Interface mutations in a minibinder designed against a Haladaptatus NUDIX protein

The target is a NUDIX domain-containing protein from an unclassified Haladaptatus, or possibly one domain of it.

Target sequence: MEIPRSSKCHITDNLEQYVGQITQKAILLGPDGNVLVTRSGDHWEPPGGRFEYGGTLVGELYRELREELAIDARIGPPVDAAYGGWTDAETGNPMVTLVYRCETRE

Starting binder sequence: SSREREWMSIDEYLNGQNLPPEYRDEAAIVKRAFLRERISRTPGNWEGASEAEKEAFLEASREVEAIYRR

Computed backbone of the complex, before any changes:
């Protein structure tokens, strides 16, 4: 169905909803200003990963730190976010990256 | 169950490894966040940061802003 652009139609507005991936990254600084990174294939990256359906934003990041890295961390509010620029090479889906300041509880 | 982890300098993270091209934009976002957090821990925060560190943050910020505009 073609809807006139000046028409108020919730269908057209809803069809422009975001469809893509959400990634979360933890920024953990040590006493000397070094950062915590984890191995991913042939490179290093901050801990985190793709947000999966059925989870919660902070909850998924907290679980990743605890279960994969044995880190009990306090996750603060997001300190940065970006949209676009990184996409799945196969699907072309866009990426929203959320970046959180974190502190160890230990 | 346990992934390798390291405490790595920001320089080692950005320049000491050959990041695949598909991670370049994410790395820029992360670089800005690391630099901002390090400056926030410097005594005096922004005022206490070195001119080199301030310039690095501003450069990283321009990179992230360029990503937004694509």
């Amino acid at each position: 169905m073609e809807i006139p652009r000046s028409s108020k139609c919730h269908i057209t507005d809803n069809l422009e909803q975001y469809v893509g991936q959400i990634t979360q990254k933890a920024i953990l600084l040590g006493p000397d200003g070094n950062v915590l990174v984890t191995r991913s294939g042939d490179h290093w990256e901050p801990p985190g990963g793709r947000f999966e359906y059925g989870g919660t934003l902070v909850g998924e990041l907290y679980r990743e730190l605890r279960e994969e890295l044995a880190i009990d961390a306090r996750i603060g509010p997001p300190v940065d976010a970006a949209y676009g620029g990184w996409t799945d090479a196969e699907t072309g889906n866009p990426m929203v990256t959320l970046v959180y300041r974190c502190e160890t509880r230990e | 169950s346990s992934r390798e982890r390291e405490w790595m300098s920001i320089d080692e993270y950005l320049n000491g490894q050959n990041l695949p091209p598909e991670y370049r934009d994410e790395a820029a976002i992360v670089k800005r966040a690391f630099l901002r957090e390090r400056i926030s821990r410097t005594p005096g925060n922004w005022e206490g940061a070195s001119e080199a560190e301030k310039e690095a943050f501003l450069e990283a910020s321009r990179e992230v802003e360029a990503i937004y505009r694509r």

All structures and outcomes described here are computed by a model, and none has been measured experimentally.

1. Mutating binder Phe34 to Trp and Arg70 to Trp leaves predicted affinity essentially unchanged. Phe34, in the second helix, packs against target Ile27, Val35 and Pro46, whereas Trp34 hydrogen-bonds to the backbone of target Gly33. The polar gain may offset the lost packing. Position 70 makes no persistent contact in either form. The starting design remains the incumbent.

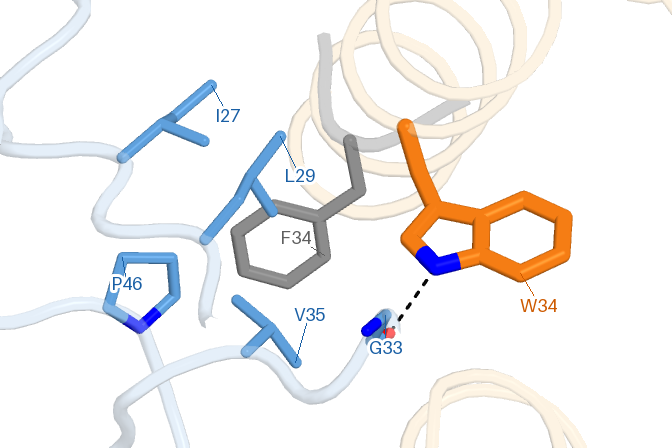
Binder Phe34 to Trp near target Ile27, Gly33, Val35 and Pro46, with the old side chain gray, the new one orange and target residues blue. Only one of the repeated predictions is pictured each time, with dashes for its possible hydrogen bonds; the discussion ignores those that don't recur across predictions.

2. The mutant carrying Gly16 to Ser and Glu26 to Gln is a better predicted binder. Glu26, in the second helix, forms a salt bridge with target Lys25 but lies close to the like-charged target Glu45. Neutral Gln26 gives up both interactions, hydrogen-bonds to target His43 and the Gly85 backbone, and packs against Gly85 and Trp86. An amide plausibly suits this site of mixed charge, although Ser16, which grazes target Trp44, may also contribute. Both mutations enter the incumbent.

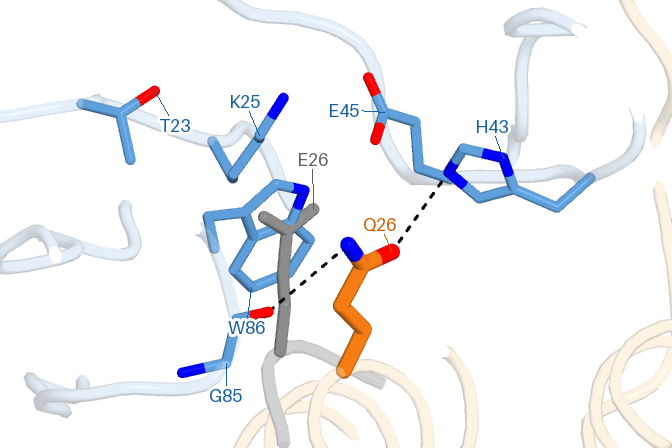
Binder Glu26 to Gln among target Lys25, His43, Glu45, Gly85 and Trp86.

3. Tyr13 to Met, Asp25 to Glu and Val30 to Leu together are predicted to weaken binding greatly. In the first helix, Tyr13 lies against target Val37 and Trp44; Met13 keeps Val37 but exchanges Trp44 for Pro46. Position 25 stays peripheral, and Leu30 retains the valine's partners, target Pro46 and Trp86. Binder Gln26 also loses its bond to target His43. Lost aromatic packing or crowding by the larger leucine could be responsible. The incumbent stands.

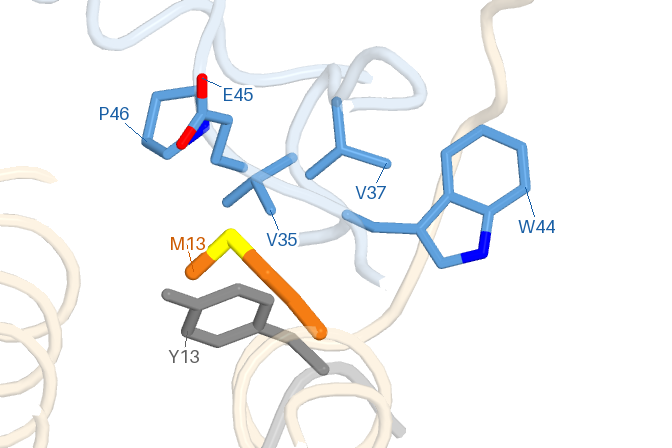
Binder Tyr13 to Met beside target Val37, Trp44 and Pro46.

4. With Glu6 to Asp, Tyr13 to Arg and Leu19 to Val, predicted affinity decreases. Asp6, in the binder's strand, preserves the backbone pairing with target Val37 and the contact with Trp44. Arg13 replaces the tyrosine's packing on those residues with a hydrogen bond to the Trp44 backbone, while position 19 has no stable contact before or after. The result is consistent with a preference for a ring at position 13, without isolating it. None of the mutations is kept.

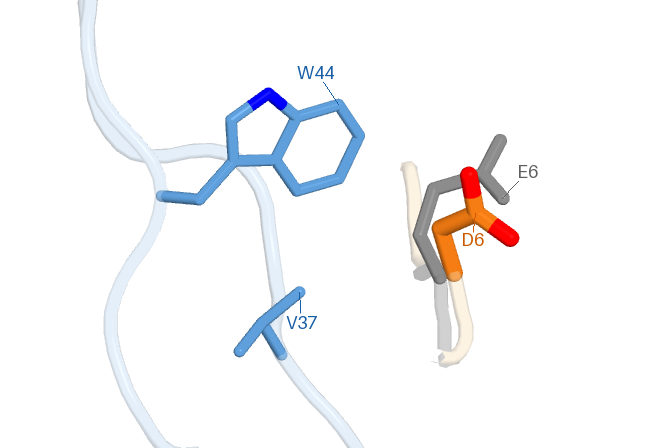
Binder Glu6 to Asp next to target Val37 and Trp44.

5. The combination of Arg3 to Met, Arg36 to Ile and Arg41 to Met is far inferior by the score. Met3 sits more closely than the arginine against target Thr38, Glu68 and Leu69. In the second helix, however, Ile36 merely packs on target Asp80, losing the salt bridge to it and a hydrogen bond to the Val79 backbone. Met41 escapes repulsion from target Arg101 but forfeits a salt bridge with Glu103. Nonpolar contact appears to be a poor substitute for these charge pairs, and the incumbent is retained.

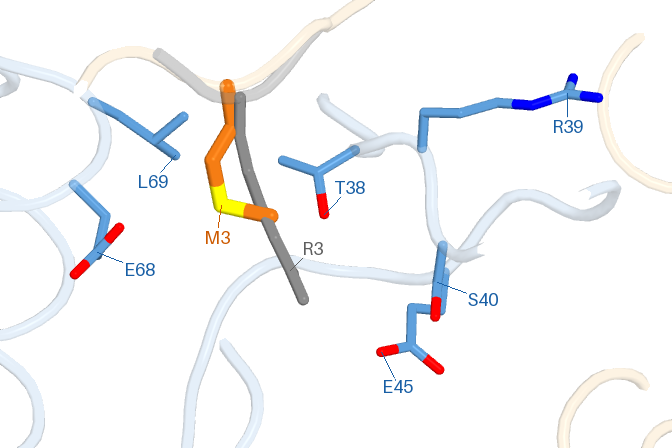
Binder Arg3 to Met near target Thr38, Glu68 and Leu69.

6. Glu6 to Asp with Ile29 to Leu gives a much poorer predicted binder. Asp6 again keeps the glutamate's contacts. Leu29, in the second helix, adds target Gly85 to the isoleucine's partners, Ala82 and Trp86. Nearby, binder Gln26 switches its hydrogen bond from target His43 to Trp86, and binder Arg32 loses its bond to the target Ala81 backbone. The differently branched side chain may disturb how the helix sits, although Asp6 cannot be excluded. Both mutations are discarded.

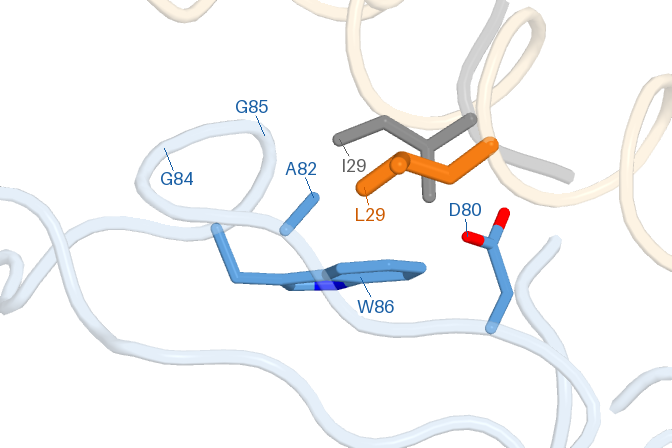
Binder Ile29 to Leu against target Ala82, Gly85 and Trp86.

7. Predicted affinity decreases with Ser2 to Ala and Met8 to Leu. Either residue at position 2 only brushes target Glu68. In the strand, Leu8 reproduces the methionine's backbone pairing with target Val35 and its packing on Val37 and Trp44. The contacts do not account for the decline, and the incumbent is unchanged.

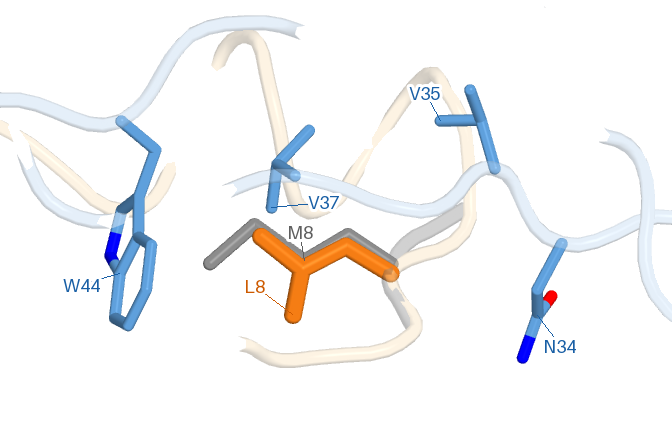
Binder Met8 to Leu beside target Val35, Val37 and Trp44.

8. Arg3 to Glu and Glu6 to Leu are jointly predicted to weaken binding. Unlike the loosely engaged arginine, Glu3 forms a backbone hydrogen bond with target Glu68 and packs on Leu69, but it also brings a negative charge close to Glu68. Leu6 keeps the contacts with target Val37 and Trp44, while binder Tyr13 loses its packing on Trp44. Charge repulsion is one plausible cause. Neither mutation is carried forward.

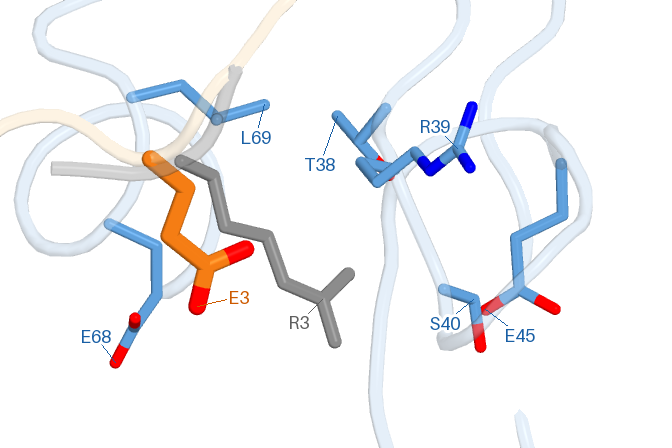
Binder Arg3 to Glu near target Glu68 and Leu69.

9. The mutant with Met8 to Phe and Gln26 to Ala is inferior by the score. Phe8 retains the methionine's partners, although the adjacent binder Trp7 loses contact with target Leu28. Ala26 still packs on target Gly85 and Trp86 but cannot make the glutamine's hydrogen bonds to His43 and the Gly85 backbone. This suggests that the amide does more than remove a charge, though the bulk of Phe8 may also matter. The incumbent stays.

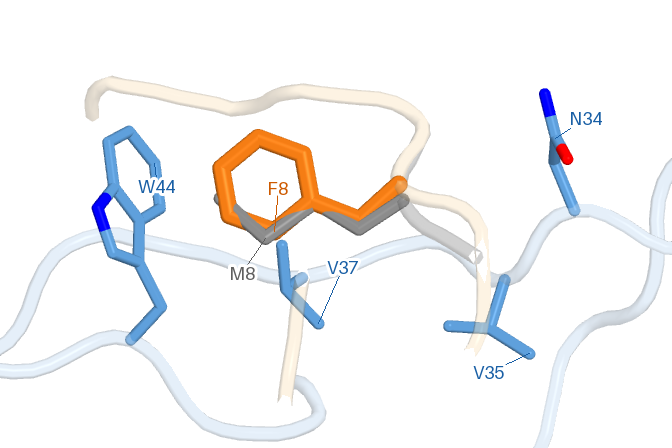
Binder Met8 to Phe beside target Val35, Val37 and Trp44.

10. Introducing Tyr23 to Phe, Ile29 to Arg and Arg41 to Trp sharply decreases predicted affinity. The model cannot place this mutant reliably, so its contacts are unknown. In the incumbent, Tyr23 rests on target His43, Ile29 on Ala82 and Trp86, and Arg41 pairs with Glu103. A long, charged side chain at the nonpolar site of Ile29 may be disruptive, as may the loss of the salt bridge. The mutant is rejected.

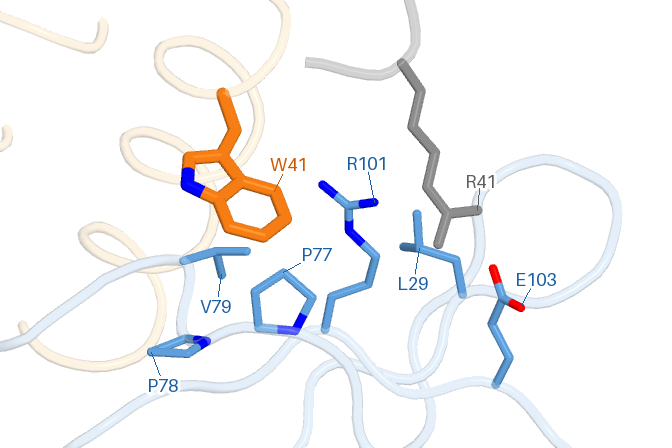
Binder Arg41 to Trp near target Leu29, Arg101 and Glu103, with the mutant superimposed on the incumbent's pose.

11. Ser1 to Met, combined with Met8 to Phe and Gln26 to Ala, yields a far poorer predicted binder. The binder shifts on the target: Phe8 leaves target Trp44, and Ala26 moves from Gly85 and Trp86 to graze Val37 and residues 44 to 46. Met1 loses the serine's faint contact with target Glu67 and Glu68. Only Met1 distinguishes this sequence from mutant 9, but so small a contact change does not explain the larger decline. The incumbent is kept.

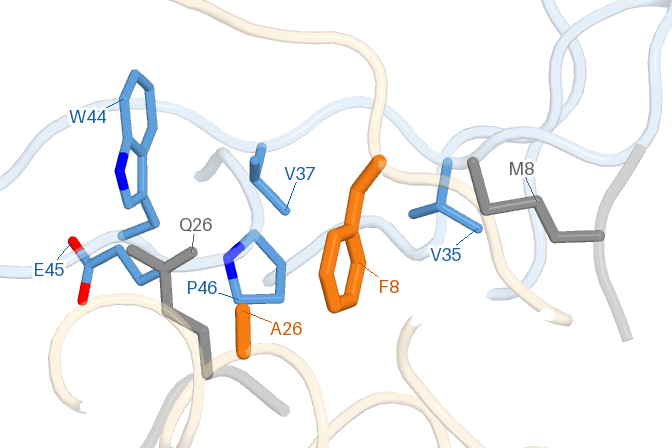
Binder Gln26 to Ala and Met8 to Phe near target Val37, Trp44 and Pro46, with the incumbent superimposed on the mutant's pose.

12. Gln17 to Ile, Ala33 to Leu and Arg41 to Phe are predicted to weaken binding severely. No dependable binding geometry emerges. In the incumbent, the loop residue Gln17 hydrogen-bonds to the target Trp44 backbone, and Ala33, in the second helix, fits against target Ile27 and Val99. Leucine may be too large for that space, and the other mutations remove side chains suited to polar contacts, including the partner of target Glu103. None is adopted.

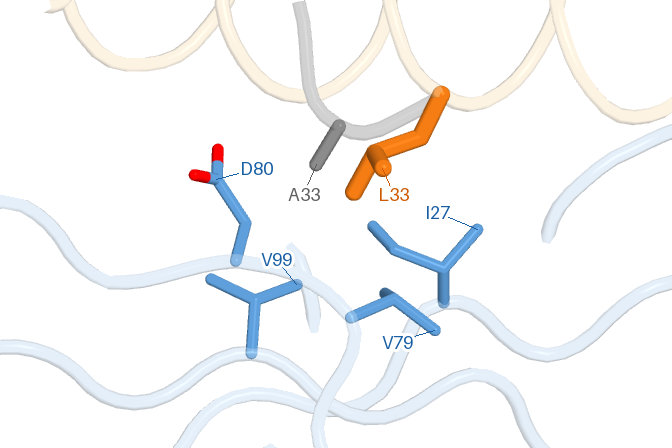
Binder Ala33 to Leu among target Ile27, Val79, Asp80 and Val99.

13. A mutant bearing Ser1 to Tyr, Glu4 to Leu and Ile29 to Gln is markedly inferior by the score. Its placement on the target is uncertain. Ser1 is peripheral in the incumbent, while Glu4, just before the strand, pairs with the target Arg39 backbone and packs on Arg39 and Trp44. Leu, Arg and Gln at position 29 have each accompanied a large decline, suggesting that isoleucine fits target Ala82 and Trp86 particularly well, though none is tested alone. The incumbent remains.

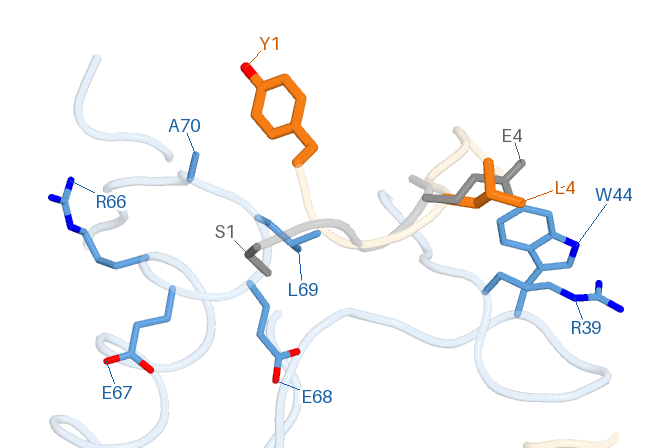
Binder Glu4 to Leu and Ser1 to Tyr near target Arg39, Trp44, Glu67 and Glu68.

14. With Ser2 to Tyr, Glu4 to Ile and Tyr23 to Phe, predicted affinity increases. Where Ser2 only skims target Glu68, Tyr2 packs along Glu67, Glu68, Leu69 and Ala70, at the end of a target helix. Ile4 preserves the backbone pairing with target Arg39 and the packing on Arg39 and Trp44, and Phe23 still rests on target His43. The broad new contact of Tyr2 is the most visible explanation, but its contribution is not isolated. This mutant becomes the incumbent.

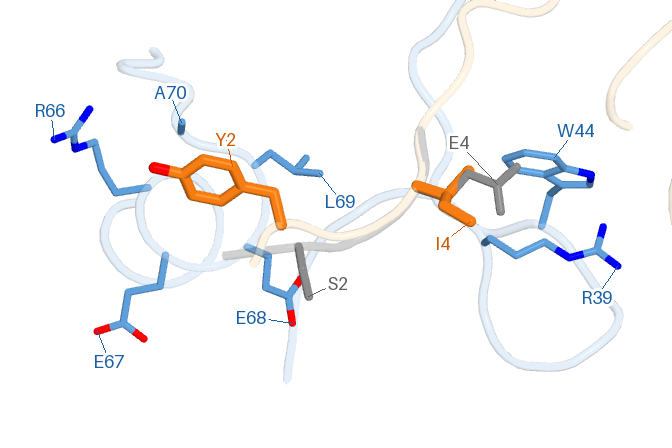
Binder Glu4 to Ile and Ser2 to Tyr near target Arg39, Trp44 and residues 66 to 70.

15. Phe23 to Tyr together with Glu37 to Asp is predicted to strengthen binding. The restored Tyr23 packs on target His43 just as phenylalanine does. In the second helix, Asp37 keeps the glutamate's salt bridge with target Arg101 and adds packing on Val79. The shorter acid may fit this site more closely, although the tyrosine hydroxyl could also contribute. Both mutations pass into the incumbent.

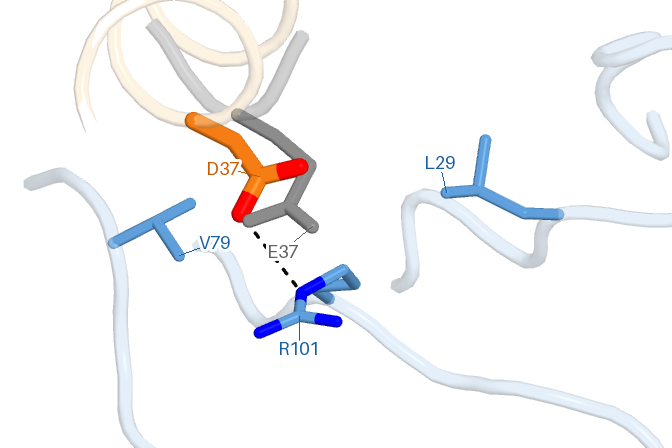
Binder Glu37 to Asp beside target Leu29, Val79 and Arg101.

16. Arg5 to Met with Arg32 to Phe produces a much poorer predicted binder. The model finds no reliable arrangement for the complex. In the incumbent's strand, Arg5 packs on target Leu36 and Leu69 and hydrogen-bonds to the Leu69 backbone. Arg32, in the second helix, forms a salt bridge with target Asp80 and a hydrogen bond to the Ala81 backbone. Neither replacement side chain can supply these polar interactions, which may explain the loss. Both arginines are retained.

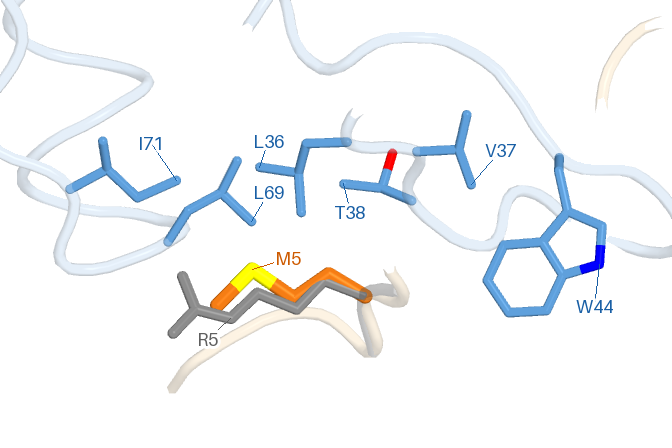
Binder Arg5 to Met near target Leu36, Leu69 and Ile71.

17. The mutant with Asp25 to Ser, Phe34 to Trp and Asp37 to Glu is inferior by the score. Position 25 only grazes target Gly85 in either form. Trp34 again bonds to the target Gly33 backbone, keeping Val35 but losing Ile27. Glu37 retains the salt bridge with target Arg101 but loses Val79. Because Trp34 accompanies no clear change in mutant 1, the result fits a preference for Asp37, without establishing it. The incumbent stands.

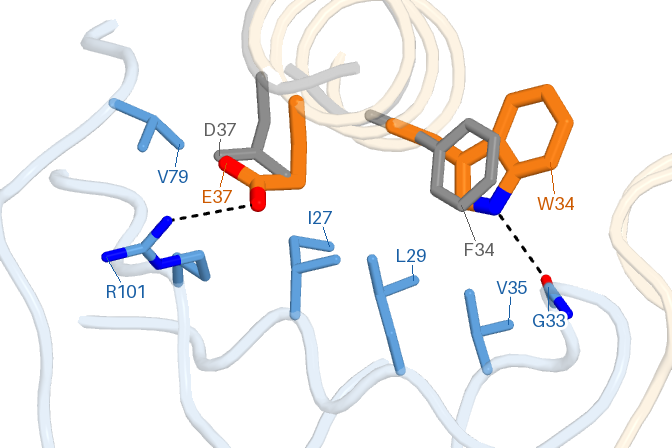
Binder Phe34 to Trp and Asp37 to Glu near target Ile27, Gly33, Val35, Val79 and Arg101.

The best design overall is mutant 15, a far better predicted binder than the starting design, with a confidently modelled interface. It carries Ser2 to Tyr, Glu4 to Ile, Gly16 to Ser, Glu26 to Gln and Glu37 to Asp.

Final binder sequence: SYRIREWMSIDEYLNSQNLPPEYRDQAAIVKRAFLRDRISRTPGNWEGASEAEKEAFLEASREVEAIYRR

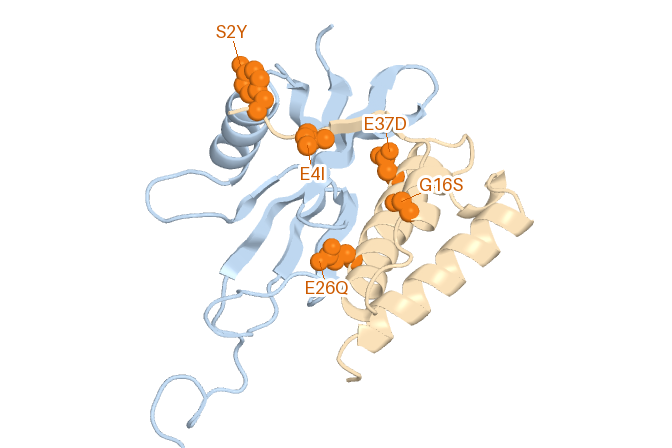
The final complex, with the target pale blue, the binder pale orange and side chains that differ from the start shown as orange spheres.

The predictions favor a binder that pairs its backbone with a target strand, through binder positions 4, 6 and 8 opposite target Arg39, Val37 and Val35. Binder Met8 and Tyr13 cover target Val37 and Trp44, and binder Trp7, which is never mutated, packs broadly around target Leu28 and Leu36. Near the binder's N-terminus, an aromatic residue at position 2 and Arg5 engage the end of the target helix around Leu69.

Along the binder's second helix, the favored side chains are a neutral amide at 26 for target His43 and Gly85, isoleucine at 29 for Ala82 and Trp86, a small residue at 33 and an aromatic one at 34. Arginines at 32 and 36 complement target Asp80, and a short acid at 37 complements target Arg101.

Most of these preferences are inferred from combined mutations. With that limit, the predictions argue against placing acids beside target Glu45 or Glu68, exchanging the interface arginines for nonpolar residues, enlarging Ala33, and replacing Met8, Tyr13 or Ile29, even with chemically similar side chains.